How does a helical binder grip a surface where aromatic rings lie among charged side chains? That is the problem posed by this site on a bacterial DUF985 domain-containing protein. Rings offer hydrophobic surface to bury, but the polar groups beside them need new partners if they are to give up their water.

The target sequence: MMDAEHWKQELGLAPHPEGGWYRRFFASPINVRTEHGSRPTMTAIHYLLEKGQYSAWHRLRSHELWHWHAGGPVLVHCADDSGIATHKLGSQSELTLTIDPNTWFAAEPAPETSYVLVSCTVSPGFDFEDFEWGEPEALMTAFPEDERLIRRLTR

The starting minibinder, 90 residues long: NEEARKEIRKAVEKLVKSPEVLMDEEILRDSKKSLESVIDKAEARIGKKVGDPGAEKAIEKYLKGWLLIMKGEAEQDKELRKKRKKKKNQ

A model of the two together, with the target as the first chain:
Amino acid sequence: MMDAEHWKQELGLAPHPEGGWYRRFFASPINVRTEHGSRPTMTAIHYLLEKGQYSAWHRLRSHELWHWHAGGPVLVHCADDSGIATHKLGSQSELTLTIDPNTWFAAEPAPETSYVLVSCTVSPGFDFEDFEWGEPEALMTAFPEDERLIRRLTR
Amino acid sequence: NEEARKEIRKAVEKLVKSPEVLMDEEILRDSKKSLESVIDKAEARIGKKVGDPGAEKAIEKYLKGWLLIMKGEAEQDKELRKKRKKKKNQ
């Protein structure tokens, strides 16, 4: 069984400013035009979260696919019109998740997880202009029954 | 607040020239639009202005992290263009 340090070295991961470890492993040389400019057709990263690290609430104008690869389970919380749904990705649960454009989501290792390795594919490719942090007050207003979940993963 | 943004821009200029980042001129020029977006994200992430106690250090740490990512990805893109150009000439 491989540990987190193996993957950090094998995949050349660097610290992510929000926590965790990250490296882009693909950026398409083919572009598409979007309402907000030209983008690669696809970008993809490896992403590793250790216990106590998380991906805070945010959204993108693009689709994002999460693919589980190693470690323990990860929880991905997605907000929609009916509330916040939690998806568990892991070897004995779902292996993949598709997140639609403009969906607020956050992710964290499951309570039993020491680390998790995923890949995240974004199409059209990632650009900071398409990225938006979730504002805690707005999210709690929209999802009043999930205040603790929102507060826990906002920064 | 325009004064806070001016201070953040000064911090970015200092960081891109620091030994830890040392972003070359071509990459910096090609990244200008992304740098403004990163500044916007830093302000939203921190929820404070540069003048607030402790805010400047947190903002600079956030900006430094993203500048290093942007530099690495810009270097990847430059190498990819170089390989494609060489392949076409063969």
């Amino acid at each position: 069984m491989m540990d987190a340090e193996h993957w950090k070295q094998e995949l050349g991961l660097a610290p992510h400013p929000e926590g965790g470890w990250y490296r882009r492993f693909f950026a398409s040389p083919i572009n598409v035009r979007t309402e907000h400019g030209s983008r690669p057709t696809m970008t993809a990263i490896h992403y590793l979260l250790e216990k106590g690290q998380y991906s805070a609430w945010h959204r993108l104008r693009s689709h994002e696919l999460w693919h589980w690869h190693a470690g323990g389970p990860v929880l991905v919380h997605c907000a929609d019109d009916s509330g916040i749904a939690t998806h568990k990705l892991g070897s004995q649960s779902e292996l993949t998740l598709t997140i639609d454009p403009n969906t607020w989501f956050a992710a964290e290792p499951a309570p039993e997880t020491s680390y998790v390795l995923v890949s995240c594919t974004v199409s059209p490719g990632f650009d900071f202009e398409d990225f938006e942090w979730g504002e805690p007050e707005a999210l709690m207003t929209a999802f009043p029954e999930d205040e603790r979940l929102i507060r826990r993963l906002t920064r | 607040n325009e004064e806070a943004r001016k201070e953040i821009r000064k911090a970015v200029e200092k960081l891109v020239k620091s030994p830890e980042v040392l972003m070359d001129e071509e990459i910096l020029r090609d990244s200008k639009k992304s740098l403004e977006s990163v500044i916007d994200k830093a302000e939203a992430r921190i929820g404070k202005k540069v003048g607030d106690p402790g805010a400047e250090k947190a903002i600079e740490k956030y900006l430094k992290g993203w500048l290093l990512i942007m530099k690495g990805e810009a270097e990847q893109d430059k190498e990819l263009r170089k390989k494609r150009k060489k392949k076409k000439n063969q």

All structures and binding effects here are computed estimates, and none has been tested by experiment.

The binder's second helix lies against the target's F128, E129, F131 and W133, while its third helix reaches the target's P17, Y22 and R24. Each mutant is made from, and compared with, the best design so far, which we call the template.

Q: If we make R45K, do we lose affinity?

A: Yes, predicted affinity falls. R45, on the binder's second helix, rests against the target's W133 and R155, despite sharing a positive charge with the latter. Lysine keeps that charge but lacks the flat guanidinium group, which may suit these neighbours better. The mutant cannot be placed reliably, so this remains an inference.

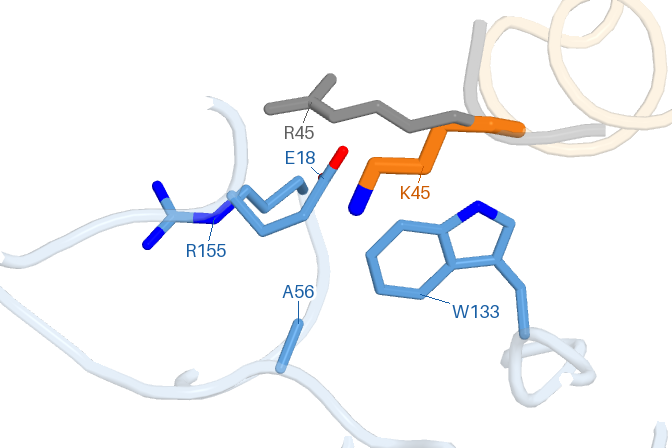
R45K, with the old side chain in gray, the new one in orange, and the target's E18, A56, W133 and R155 in blue. Here and below, any dashes link polar atoms that lie close in one sampled model; the text counts only contacts that most of the models share.

Q: Is binding increased, decreased or unchanged by Q76I?

A: Decreased, in the prediction. On the binder's third helix, Q76 hydrogen-bonds to the target's R24, including its backbone. An isoleucine side chain cannot make such bonds, a plausible cost, although no dependable bound structure emerges.

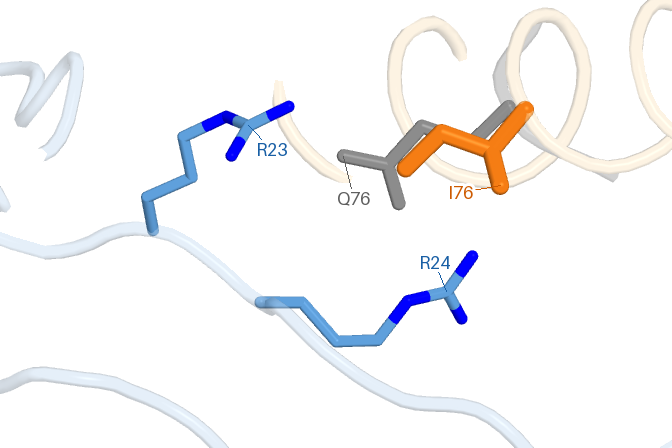
Q76I overlaid on the template's pose, beside the target's R23 and R24.

Q: So if I introduce L80I, does binding go down?

A: Yes, it is predicted to drop. L80, further along the third helix, only grazes the target's A27, and the mutant's placement is uncertain. The contacts offer little explanation, though isoleucine's branch near the backbone generally suits a helix less well.

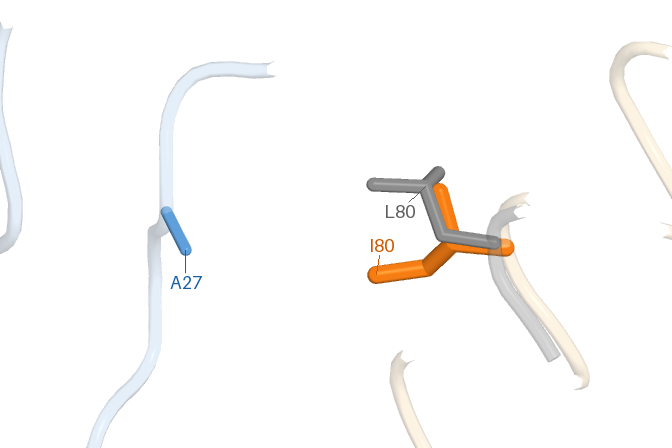
L80I overlaid on the template's pose, near the target's A27.

Q: If we make Y62R, do we lose affinity?

A: Yes, modelled affinity falls. Y62, on the third helix, brushes the target's P17, E18 and W133. Arginine trades its ring for a flexible, charged chain, perhaps a poorer fit there, but the model gives no trustworthy position from which to judge.

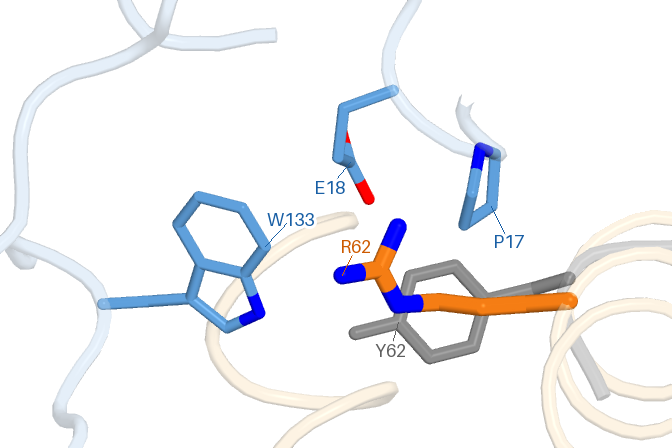
Y62R overlaid on the template's pose, with the target's P17, E18 and W133.

Q: How would you classify binding after W66N: increased, decreased or unchanged?

A: Increased, and the predicted gain is large. W66, on the third helix, touches the target's H16, P17 and F128, whereas asparagine keeps only F128. The binder shifts: its G65 gains a backbone hydrogen bond to the target's W133, and its K41 bonds to the backbone of the target's F128 while losing its packing against F131. The binder's R45 leaves the target's W133 and R155 for E135. The bulky tryptophan may have been obstructing a better arrangement. W66N becomes the template.

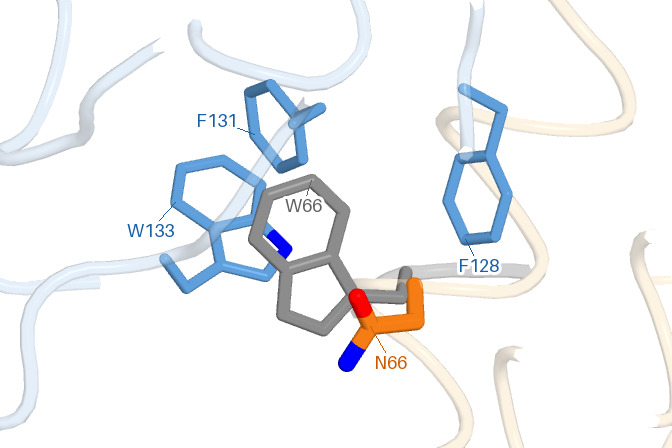
W66N, with the old binder overlaid on the new pose, near the target's F128, F131 and W133.

Q: So if I now introduce N66R, does binding go down?

A: Yes, predicted binding drops sharply. Asparagine sits against the target's F128, while arginine yields no credible bound arrangement. Taken with tryptophan, this suggests limited room at position 66.

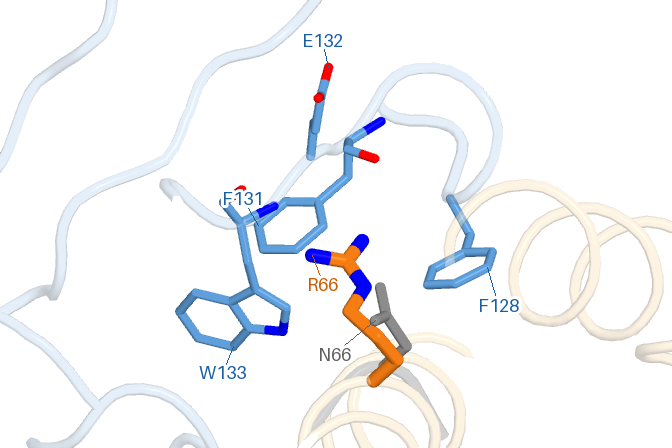
N66R overlaid on the template's pose, with the target's F128, F131, E132 and W133.

Q: If we make Q76E, do we lose affinity?

A: Yes, computed affinity falls a long way. Like glutamine, glutamate contacts the target's Y22 and R23 and bonds to the backbone of R24, and it adds packing against R24. These contacts do not explain the loss. Since isoleucine also fares worse, the position may need a neutral amide, which can donate hydrogen bonds and is cheaper to bury than a charge.

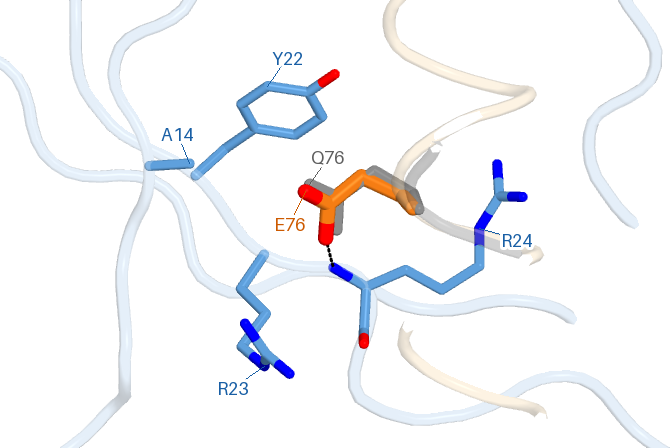
Q76E among the target's A14, Y22, R23 and R24.

Q: Does I46Y leave binding increased, decreased or unchanged?

A: Increased, according to the model. I46, on the second helix, has no consistent contact with the target, while tyrosine just reaches the target's E135. A longer side chain with a polar tip may suit this edge, though so light a touch is thin evidence. The template is now W66N+I46Y.

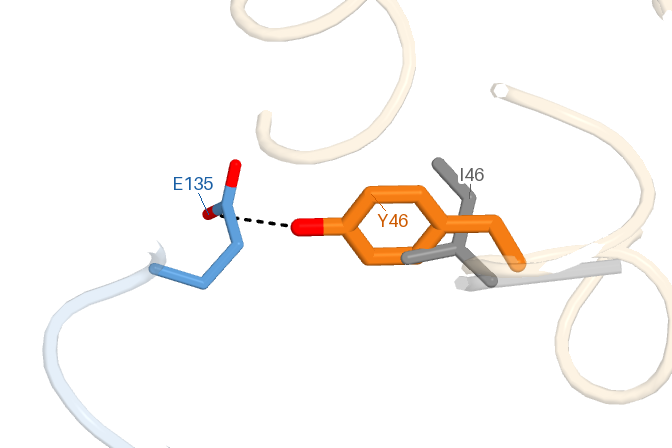
I46Y beside the target's E135.

Q: So if I introduce K61R, does binding go down?

A: No, it is predicted to hold about steady. K61, on the third helix, hydrogen-bonds to the backbone of the target's R155, whereas arginine merely skims that residue. The bond appears dispensable, but with no clear gain we keep lysine.

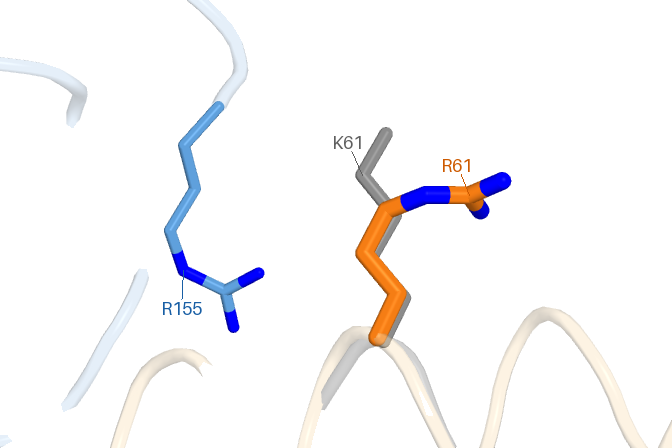
K61R beside the target's R155.

Q: If we make G65I, do we lose affinity?

A: Yes, expected affinity falls. In this third-helix position, isoleucine presses against the target's P17, W133 and R155, but glycine's backbone hydrogen bond to W133 is gone. The binder's L68 gains contact with the target's P17, while its I69 loses the target's F131. The added packing seems not to repay those losses.

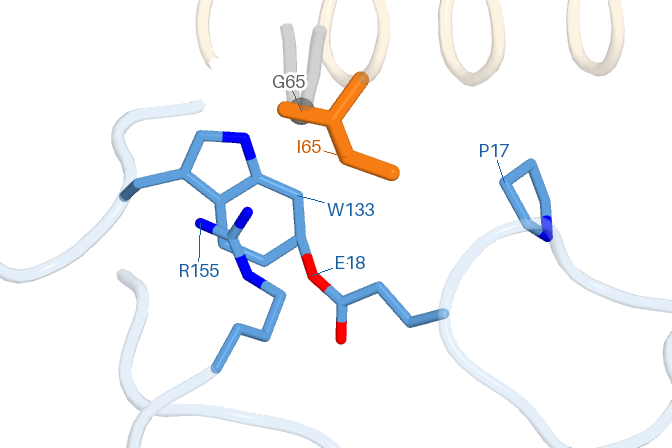
G65I with the target's P17, E18, W133 and R155.

Q: Classify the effect of D77P: is binding increased, decreased or unchanged?

A: Decreased, by prediction. The binder's D77 forms a salt bridge with the target's R24. Proline touches the target's R23 instead, and the binder's Q76 picks up packing against R24. Losing the charge pair probably hurts, and proline may also distort the third helix.

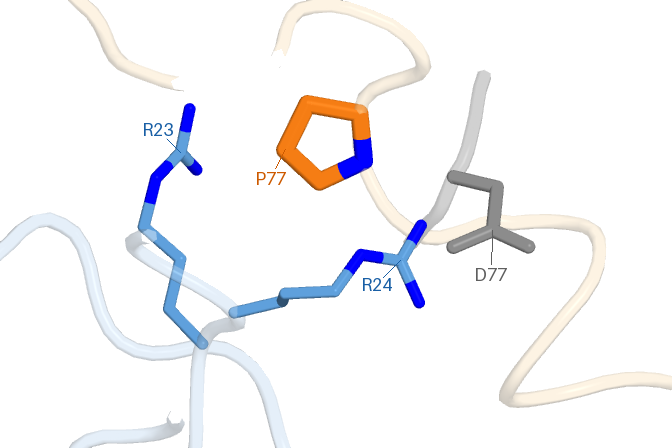
D77P, with the old binder overlaid on the new pose, beside the target's R23 and R24.

Q: So if I introduce M70V, does binding go down?

A: No, predicted binding goes up. Both side chains meet the target's F128 from the third helix, and the new contacts lie elsewhere: the binder's S34, L68 and E79 now reach the target's F128, P17 and R23, respectively. The more compact valine may let the helices settle closer. We carry W66N+I46Y+M70V forward.

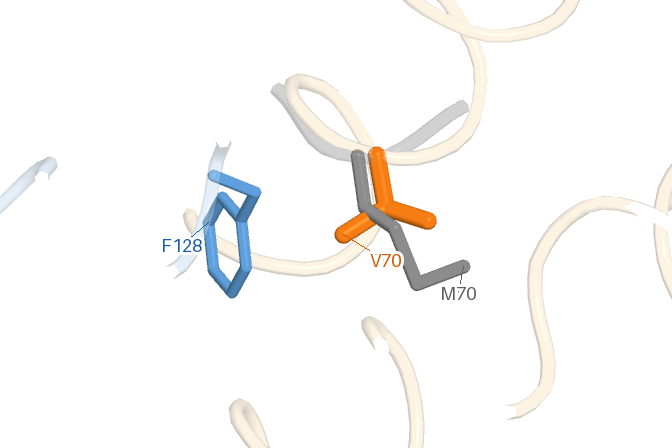
M70V beside the target's F128.

Q: If we make G65Y, do we lose affinity?

A: No, modelled affinity is roughly kept. Tyrosine preserves the backbone hydrogen bond to the target's W133 and lies against W133 and R155, although the binder's E79 loses the target's R23. Size alone therefore cannot explain the isoleucine result, and keeping the backbone bond may matter more. The template retains glycine.

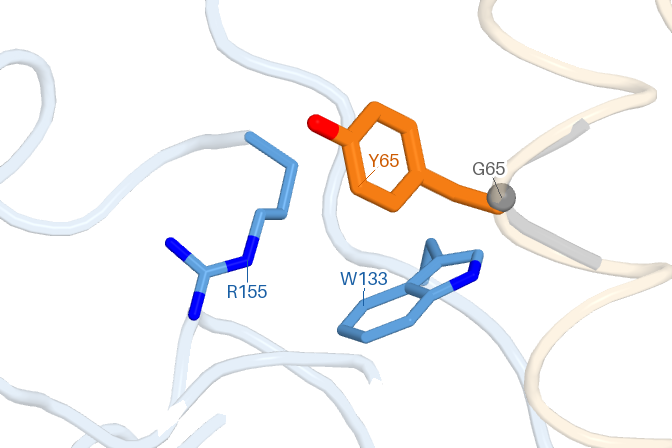
G65Y with the target's W133 and R155.

Q: With N66S, is binding increased, decreased or unchanged?

A: Essentially unchanged in the calculation. Serine still touches the target's F128 and adds a hydrogen bond to W133. The binder's R45 and Y62 also gain contacts with that tryptophan, but the losses include the salt bridge from the binder's K33 to the target's E129. These exchanges may cancel, and the result fits a preference for small residues here. Asparagine stays.

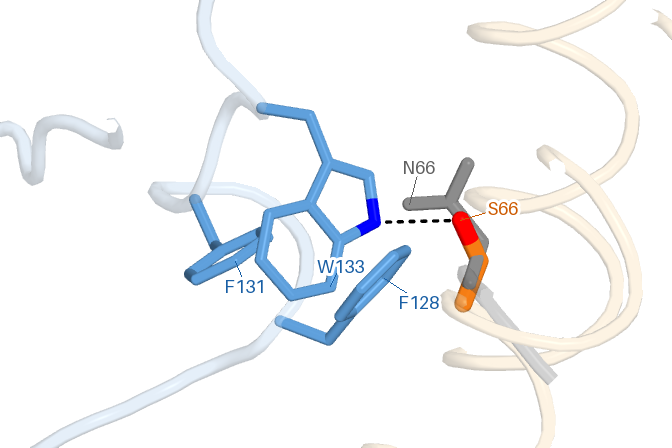
N66S with the target's F128, F131 and W133.

Q: So if I introduce S34M, does binding go down?

A: No, predicted binding holds about steady. Either residue contacts the target's F128 from the second helix. The binder's K41, K61 and I69 gain contacts, while its K33 loses both the salt bridge to the target's E129 and a potentially repulsive approach to the target's R39. The trade appears even, so serine stays.

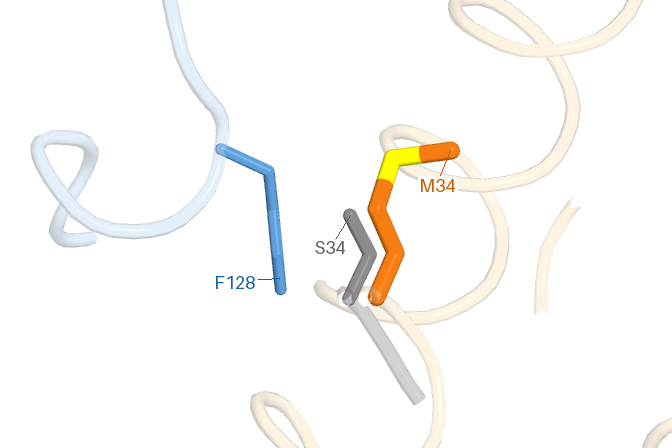
S34M beside the target's F128.

The best design overall is W66N+I46Y+M70V, predicted to bind far better than the start, with a confidently modelled interface.

Its sequence: NEEARKEIRKAVEKLVKSPEVLMDEEILRDSKKSLESVIDKAEARYGKKVGDPGAEKAIEKYLKGNLLIVKGEAEQDKELRKKRKKKKNQ

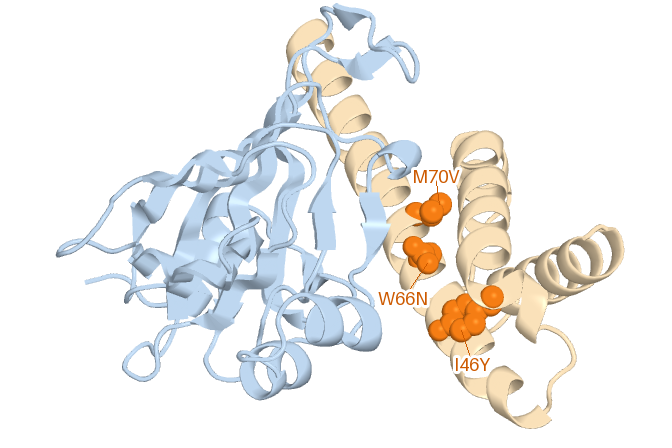
The whole final complex, with the target in pale blue, the binder in pale orange, and the side chains of W66N+I46Y+M70V as orange spheres.

What, then, does this target want? The predictions favor surrounding its F128 with the binder's S34, S37, V38, K41, N66, I69 and V70, using a small polar residue at 66 and compact valine at 70. Near the target's W133, they favor glycine or tyrosine at binder position 65, both of which keep the backbone hydrogen bond. Toward the target's E135, they favor tyrosine at 46. Along the target's strand from Y22 to R24, they favor neutral glutamine at binder position 76, with the acidic E73 and D77 paired to the target's R24.

On the binder, the predictions argue against bulk at 66, isoleucine at 65, isoleucine or glutamate at 76, and proline at 77. They also favor keeping R45, Y62 and L80, although each was compared with only one alternative, and only in the starting design.